A patch of protein surface that mixes greasy side chains, a charged arginine and glycine-rich turns poses an awkward chemical problem: a binder must cover the nonpolar parts without leaving the charge or the exposed backbone short of partners. Here the patch belongs to an RNA pyrophosphohydrolase from Modestobacter, and the binder is a nanobody. All structures and binding outcomes below are computed predictions, and none has been checked by experiment.

Target sequence: MTTIERVDRPRPVPTPQPPTGVATTVAPAVFVAVRGWGGRLLLVQRCDSGVWEMPGRRVSIGETAVEAAVRGTAERAGMPVLVTGVVGLFTDPRVLLRDADGVVCQQFAVLFRARSLGGVPRGDGRVTSRAAWVPLADLPGLVVEPYERRWIVEALAQEEAPHLG

Starting nanobody: EVQLVESGGGLVQAGGSLRLSCVASGITVETNLIAWYRQPPGNERDWVATIYRDRLYYADSVKGRFTVSRDNAKNTLYLQMNSLEPEDTATYYCWDEENDIWGQGTLVTVSS

Predicted starting complex, target first:
């Protein structure tokens, strides 16, 4: 007798939404804008939401922001990179995030500019399902993390001064 | 005008060697980030190797077999390919990252 009657019912697929509530901490994170051939932008697709975003990660104890950016891009997208500058600080306290433990965090992000040192984009199969060089013309057709759409605009701008937000 | 010209491709037996050249003009190979890519027949371009100043990076599939070197006086990069395998068959391109310029490519065919 098979005991598979307790299969979970299909749950509604949630749409990507910002968390609600009150932040209890600030989550320092770094993201990397990597430009490739034909002006393509390196993006990763999240396993949990299917949303596309620039490679990024929280900064771990014991590493610098640049080290986190390089390690995060290698892990999430399979891409070794050389950080060349800062696109901006994106620290709007109204942008709330939910971490893996369900904790609501206030965003604190540094977006770096980086050059690709090679590699073949690939997801890590754990946090990211895919990584790809995305042509800029294809960006409007992707479901991109909403707060990163503005960051992408800043990364594509030819301004020398970083965004201070 | 930035231009890259690859040469040195050809037919070679498995286990053999070839050396490809990438002659640059309008840029300086000493300072620019330049990469070798290859496009196997019917497939997308695959990254092979990158040189940036004194830093060298190789795809796992070619480590230990391929070597990039540079002759700054001739403004030329080289790709030395040893222990060639049939899966190395592809058109090989060099790419200048700063200007987003490709060469015309040079075909390498590795026969069994």
């Amino acid at each position: 007798m098979t005991t598979i009657e307790r299969v979970d019912r299909p749950r509604p697929v949630p749409t990507p939404q910002p968390p609600t509530g009150v932040a209890t901490t600030v989550a320092p994170a770094v993201f990397v804008a990597v430009r490739g051939w034909g002006g393509r932008l390196l993006l990763v697709q999240r396993c949990d939401s299917g949303v596309w975003e620039m490679p990024g990660r929280r900064v771990s104890i014991g590493e610098t922001a640049v080290e986190a950016a390089v390690r995060g891009t290698a892990e999430r997208a399979g891409m070794p990179v050389l950080v060349t500058g800062v696109v901006g600080l994106f620290t709007d306290p109204r942008v709330l995030l939910r971490d893996a433990d369900g904790v609501v965090c206030q965003q604190f992000a540094v977006l770096f500019r980086a050059r690709s040192l090679g590699g073949v984009p690939r997801g890590d199969g754990r946090v990211t399902s895919r990584a790809a060089w995305v042509p800029l013309a294809d960006l409007p057709g992707l479901v991109v993390e909403p707060y990163e759409r503005r960051w992408i605009v800043e990364a594509l701008a030819q301004e020398e001064a970083p965004h201070l937000g | 005008e930035v231009q890259l010209v690859e040469s040195g491709g050809g037919l070679v037996q498995a286990g053999g060697s070839l050396r490809l050249s990438c002659v640059a003009s309008g840029i300086t190979v000493e300072t620019n980030l330049i990469a070798w890519y290859r496009q196997p027949p019917g497939n997308e371009r695959d990254w092979v190797a990158t040189i940036y100043r004194d830093r060298l990076y190789y795809a796992d599939s070619v480590k230990g077999r391929f070597t990039v070197s540079r002759d700054n006086a001739k403004n030329t990069l080289y790709l030395q390919m040893n222990s060639l395998e049939p899966e190395d068959t592809a058109t090989y391109y060099c790419w200048d990252e700063e200007n987003d310029i490709w060469g015309q490519g040079t075909l390498v065919t590795v026969s069994s």

Residues are numbered sequentially along each chain, not by an antibody scheme, and every substitution is in the binder. The starting design, which the prediction cannot place reliably on the target, is the first running best.

How would you characterise the binding outcome of Y57W in CDR2 together with W95L in CDR3? Predicted binding is impaired. Neither this variant nor its parent has a reliable placement, so contacts cannot explain the difference. The starting design stays.

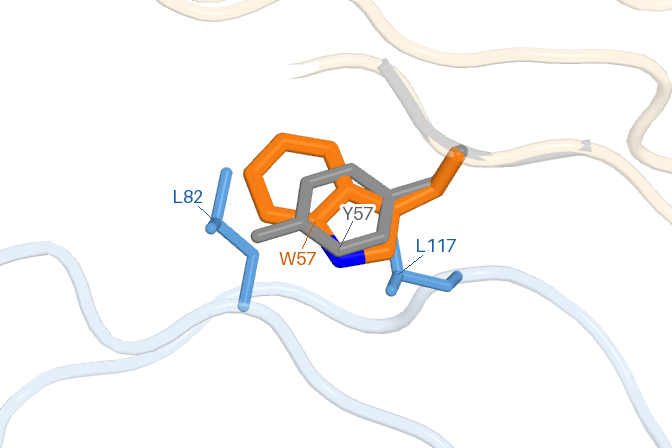
Y57W near the target's Leu82 and Leu117, with the old binder laid onto the new pose; old side chains are gray, new ones orange and target residues blue. Dashes in these pictures mark polar contacts in a single prediction; the discussion ignores those that don't recur across predictions.

Does binding get worse or better with Y52F in CDR2? Far better, by prediction. A defined complex emerges, with Phe52 resting against the target's Leu82 and Arg115. A ring suits such nonpolar carbon, though without an earlier pose it is unclear why dropping the hydroxyl helps. This becomes the running best.

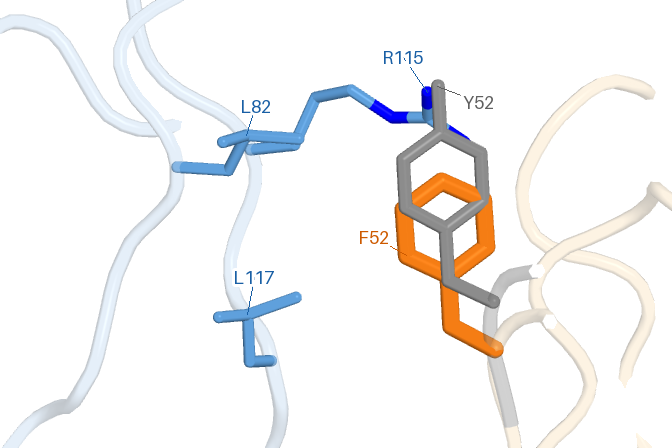
Y52F with the target's Leu82, Arg115 and Leu117.

What is the net effect when the running best takes E97D in CDR3? A large predicted loss. Glu97 forms a salt bridge with the target's Arg115, whereas the variant has no dependable pose. Aspartate keeps the charge but is one carbon shorter, so reach probably matters. Glu97 stays.

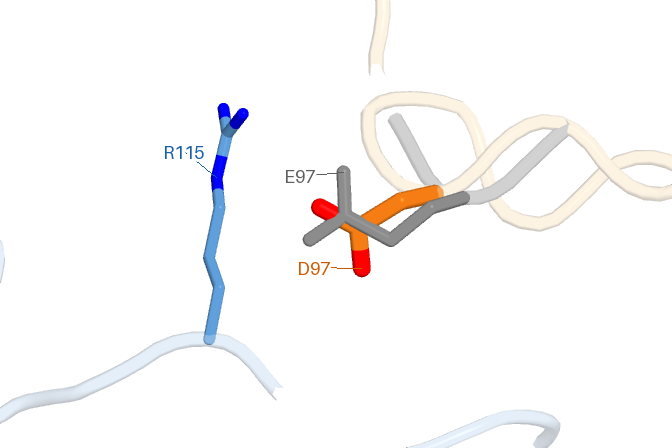
E97D with the target's Arg115.

Does D100E, also in CDR3, tend to improve or spoil binding? It is predicted to spoil it badly. Asp100 lies against the target's Trp37 and hydrogen-bonds to the backbone of Gly38; with glutamate, the placement becomes uncertain. The extra carbon may carry the carboxylate past its partner. Asp100 is kept.

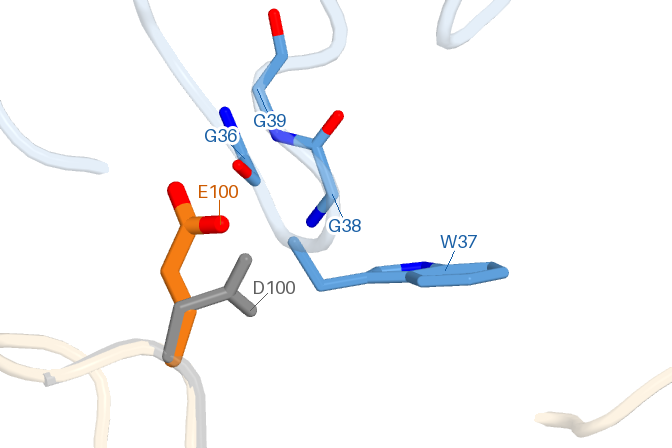
D100E laid onto the earlier pose, with the target's Gly36, Trp37, Gly38 and Gly39.

What outcome would you expect from Y57W with D100F? Severely impaired binding in the model, and no trustworthy pose. Tyr57 covers the target's Pro80 and Leu117, where tryptophan may be too bulky, and phenylalanine has no side-chain group to replace the hydrogen bonding of Asp100. Either could be responsible, and both are dropped.

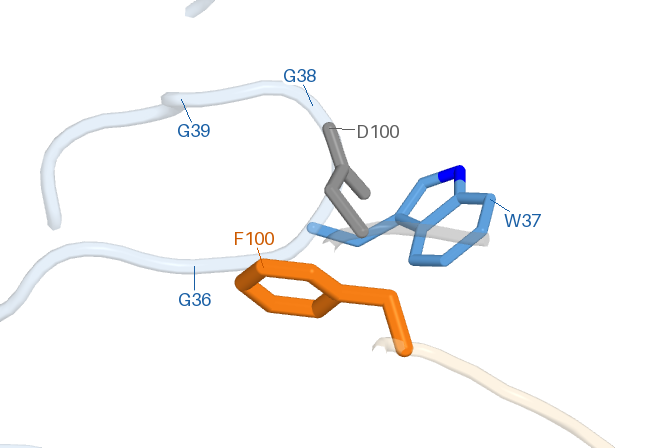
D100F with the target's Gly36, Trp37, Gly38 and Gly39.

Is binding worse or better with T50V in CDR2? Much worse, most likely, as the modelled complex loses definition. Thr50 both touches the target's Leu117 and hydrogen-bonds to its backbone. Valine has nearly the same shape but no hydroxyl, suggesting that this design relies on the polar contact. Thr50 remains.

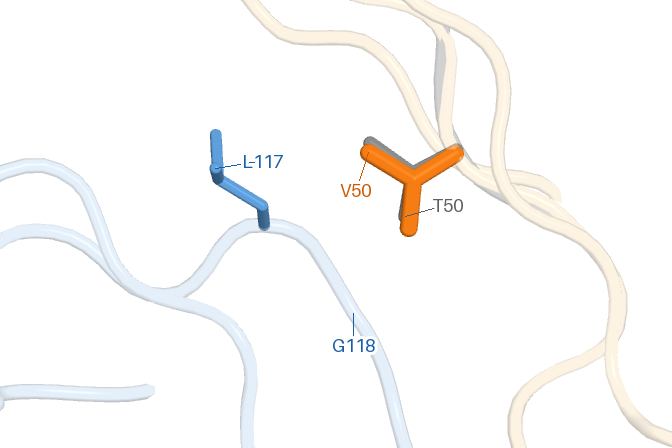
T50V laid onto the earlier pose, with the target's Leu117 and Gly118.

What is the net effect of D100P? A heavy computed loss, with no reliable placement. Proline removes both the carboxylate and the backbone NH and constrains the loop, any of which could upset the contacts with the target's Trp37 and Gly38. The running best is unchanged.

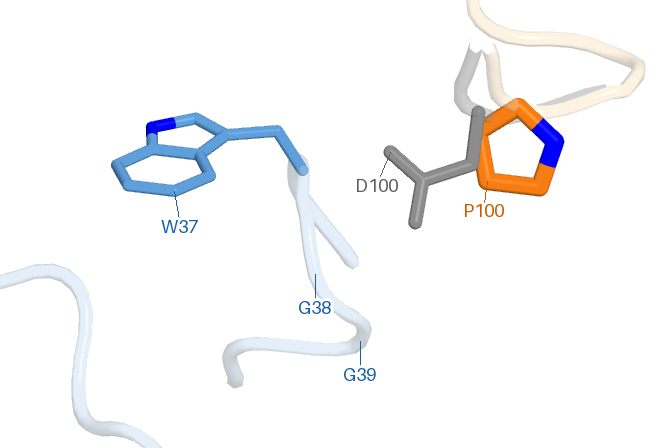
D100P laid onto the earlier pose, with the target's Trp37, Gly38 and Gly39.

Would Y57N improve or spoil binding? It is predicted to improve it greatly. The tyrosine's packing against the target's Pro80 and Leu117 gives way to a hydrogen bond from Asn57 to the Leu117 backbone. The binder's Thr50 loses its own bond to that backbone, while its Arg55 settles against Leu117. A small polar group seems to suit this spot better than a ring, and Asn57 is carried forward.

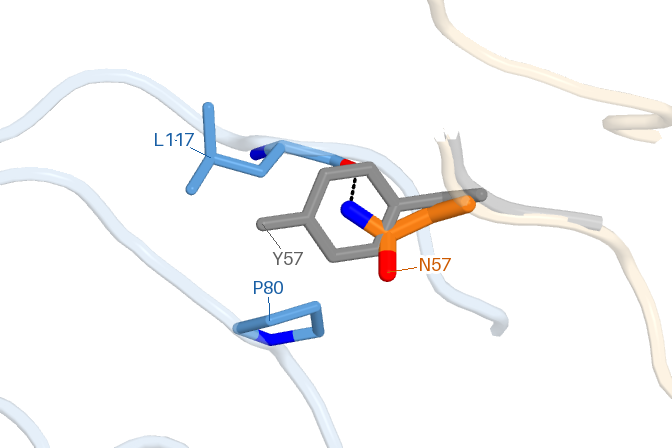
Y57N with the target's Pro80 and Leu117.

How would you characterise L33I in CDR1 combined with F52Y? Predicted binding is improved. Leu33 only grazes the target's Arg115, Ser116 and Leu117, whereas Ile33 fits against Arg115 and Leu117. The restored Tyr52 keeps the ring's contacts with Leu82 and Leu117 but not Arg115, and the binder's Arg55 eases off Leu117. Closer packing at 33 is a plausible cause, but this step cannot divide the credit. Both substitutions join the running best.

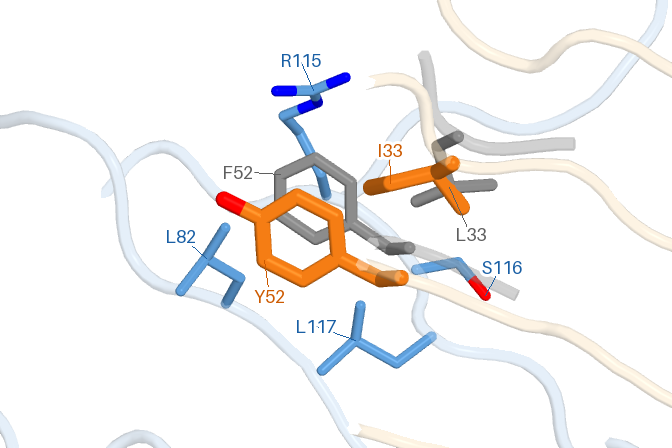
L33I and F52Y with the target's Leu82, Arg115, Ser116 and Leu117.

Does binding get worse or better with I33V? Worse, according to the prediction. One carbon smaller, valine merely brushes the target's Arg115, Ser116 and Leu117. Since leucine also makes little contact, both the length and the branching of isoleucine appear to count. Ile33 stays.

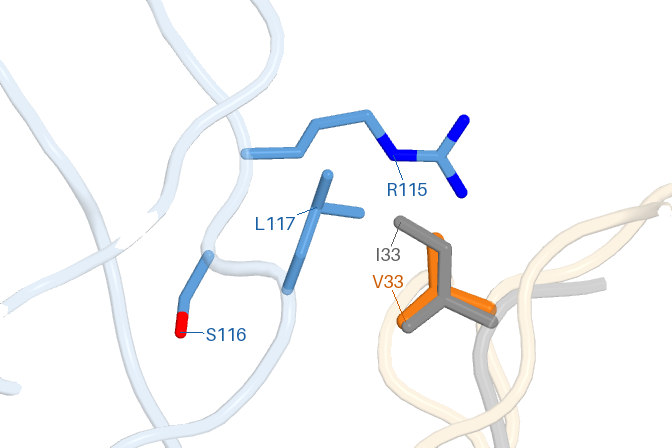
I33V with the target's Arg115, Ser116 and Leu117.

What is the net effect of Y52M? A predicted loss. Methionine meets the same target residues as tyrosine, Leu82 and Leu117, so the contacts alone do not explain it. A flat, rigid ring may cover them better than a flexible chain. Tyr52 is retained.

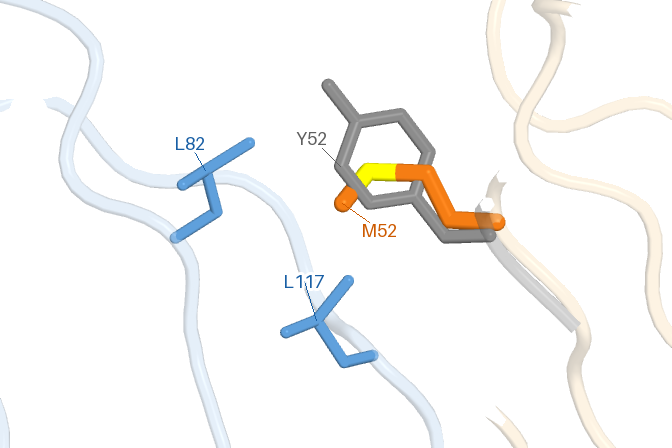
Y52M with the target's Leu82 and Leu117.

Do R55G and N57S together tend to improve or spoil binding? They are expected to spoil it. Ser57 preserves the hydrogen bond to the target's Leu117 backbone, but Gly55 gives up the arginine's light contact with Val81, Leu82 and Leu117. That loss, a looser CDR2 or a poorer fit of serine could each contribute. Neither is adopted.

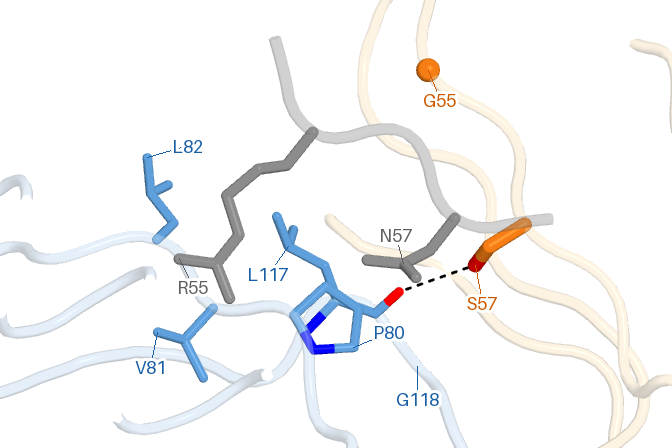
R55G and N57S with the target's Pro80, Val81, Leu82, Leu117 and Gly118.

What binding outcome follows from D100K? Strongly impaired binding is predicted. Lys100 abandons the target's Trp37 and Gly38 and only skims Arg35. The binder's Trp95 also loses contact with Gly36, and its Glu97 loses the salt bridge to Arg115, although Glu98 now leans on that arginine. A long, positive side chain apparently unsettles much of CDR3. Asp100 stays.

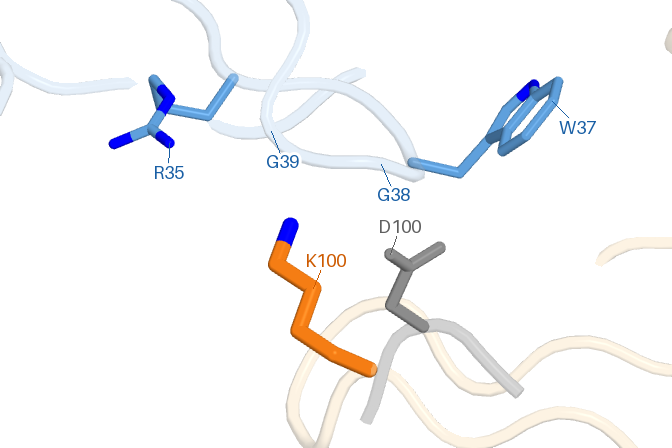
D100K with the target's Arg35, Trp37, Gly38 and Gly39.

Is binding worse or better with T50S and Y52D? Far worse, by prediction, with no credible pose. Serine trims a methyl from a residue touching the target's Leu117, and aspartate puts a charge where a ring covers Leu82 and Leu117. Both plausibly erode the nonpolar contact, in unknown shares, and the pair is discarded.

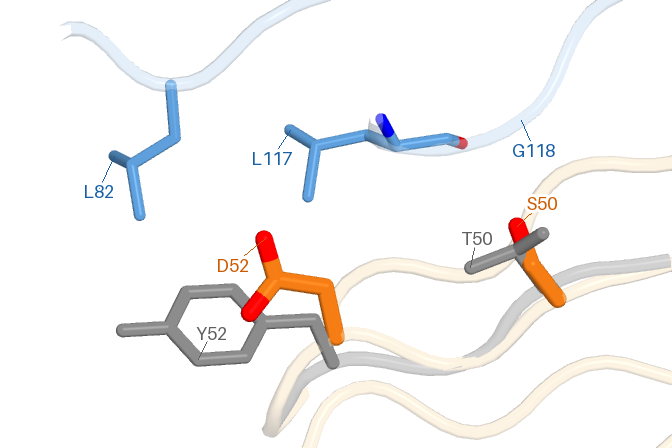
T50S and Y52D laid onto the earlier pose, with the target's Leu82, Leu117 and Gly118.

What is the net effect of N57F with E97Q? A large computed loss, leaving the placement uncertain. Phenylalanine's side chain cannot hydrogen-bond to the target's Leu117 backbone, and neutral glutamine cannot form a salt bridge with Arg115. With both anchors altered at once, neither can be singled out. The running best stands.

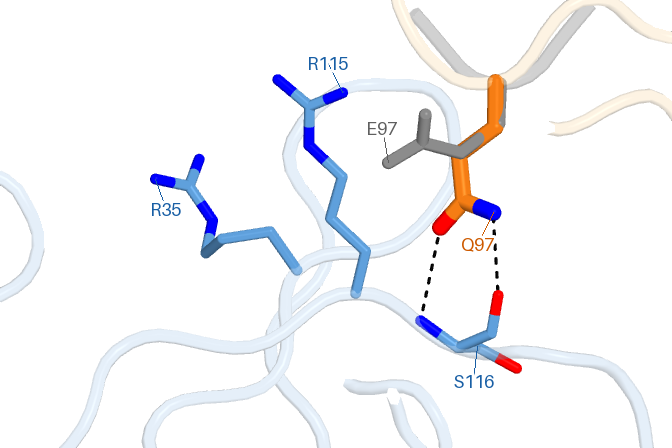
E97Q with the target's Arg35, Arg115 and Ser116.

Does I33W tend to improve or spoil binding? It spoils it severely in the model, which no longer settles on a pose. The large indole probably cannot fit where isoleucine nestles against the target's Arg115 and Leu117. Ile33 is kept.

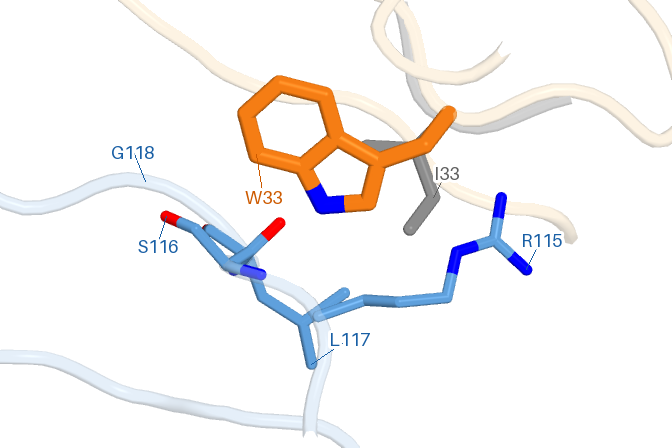
I33W laid onto the earlier pose, with the target's Arg115, Ser116, Leu117 and Gly118.

How would you characterise the outcome of Y52N? Predicted binding is greatly impaired, and the pose is no longer dependable. A small polar amide is presumably a poor substitute for a ring against the target's Leu82 and Leu117. Tyr52 remains.

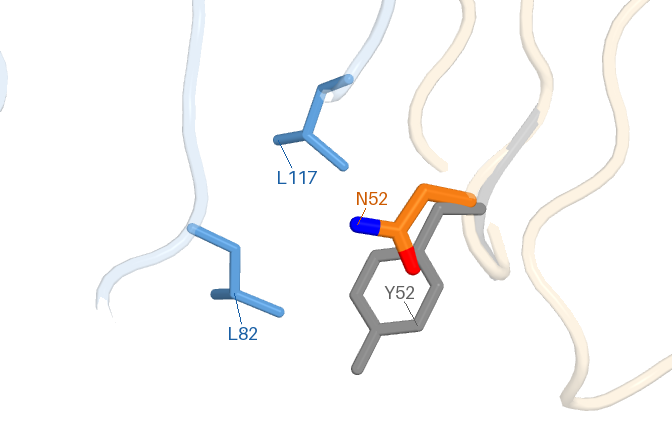
Y52N laid onto the earlier pose, with the target's Leu82 and Leu117.

The best design overall comes from the L33I and F52Y step. Because position 52 has returned to tyrosine, it differs from the start only by L33I and Y57N, yet it has a confidently modelled interface and far better predicted binding.

Final nanobody: EVQLVESGGGLVQAGGSLRLSCVASGITVETNIIAWYRQPPGNERDWVATIYRDRLNYADSVKGRFTVSRDNAKNTLYLQMNSLEPEDTATYYCWDEENDIWGQGTLVTVSS

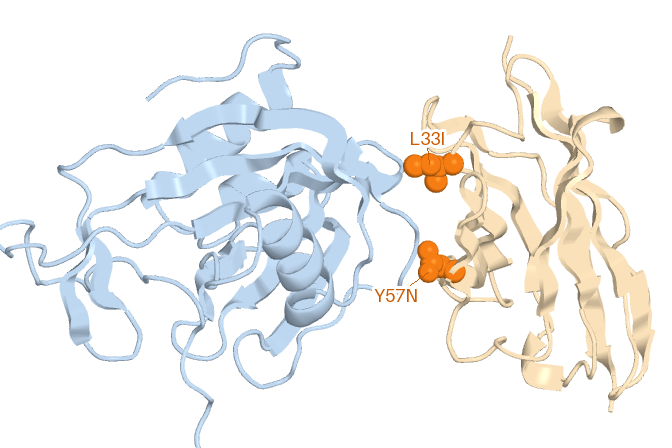
The whole final complex, with the target pale blue, the binder pale orange and side chains that differ from the start as orange spheres.

The predictions favor a binder that surrounds the target's Leu117. Isoleucine at 33 fits against it and Arg115, threonine at 50 adds contact, an aromatic ring at 52 spans it and Leu82, and asparagine at 57 hydrogen-bonds to its backbone. In CDR3 they favor two acids of particular lengths: glutamate at 97 for the target's Arg115, and aspartate at 100 for Trp37 and the Gly38 backbone. The binder's Tyr37, Trp95 and Trp102 also gather around the target's Trp37, and its Trp47 covers Gly118 and Gly119, though none of these four is varied alone.

The same predictions argue against a smaller or much bulkier side chain at 33, valine at 50, a non-aromatic residue at 52, a large ring at 57, and shortening the acid at 97 or replacing the one at 100. At this site, even a one-carbon change that preserves the charge can cost the modelled interface.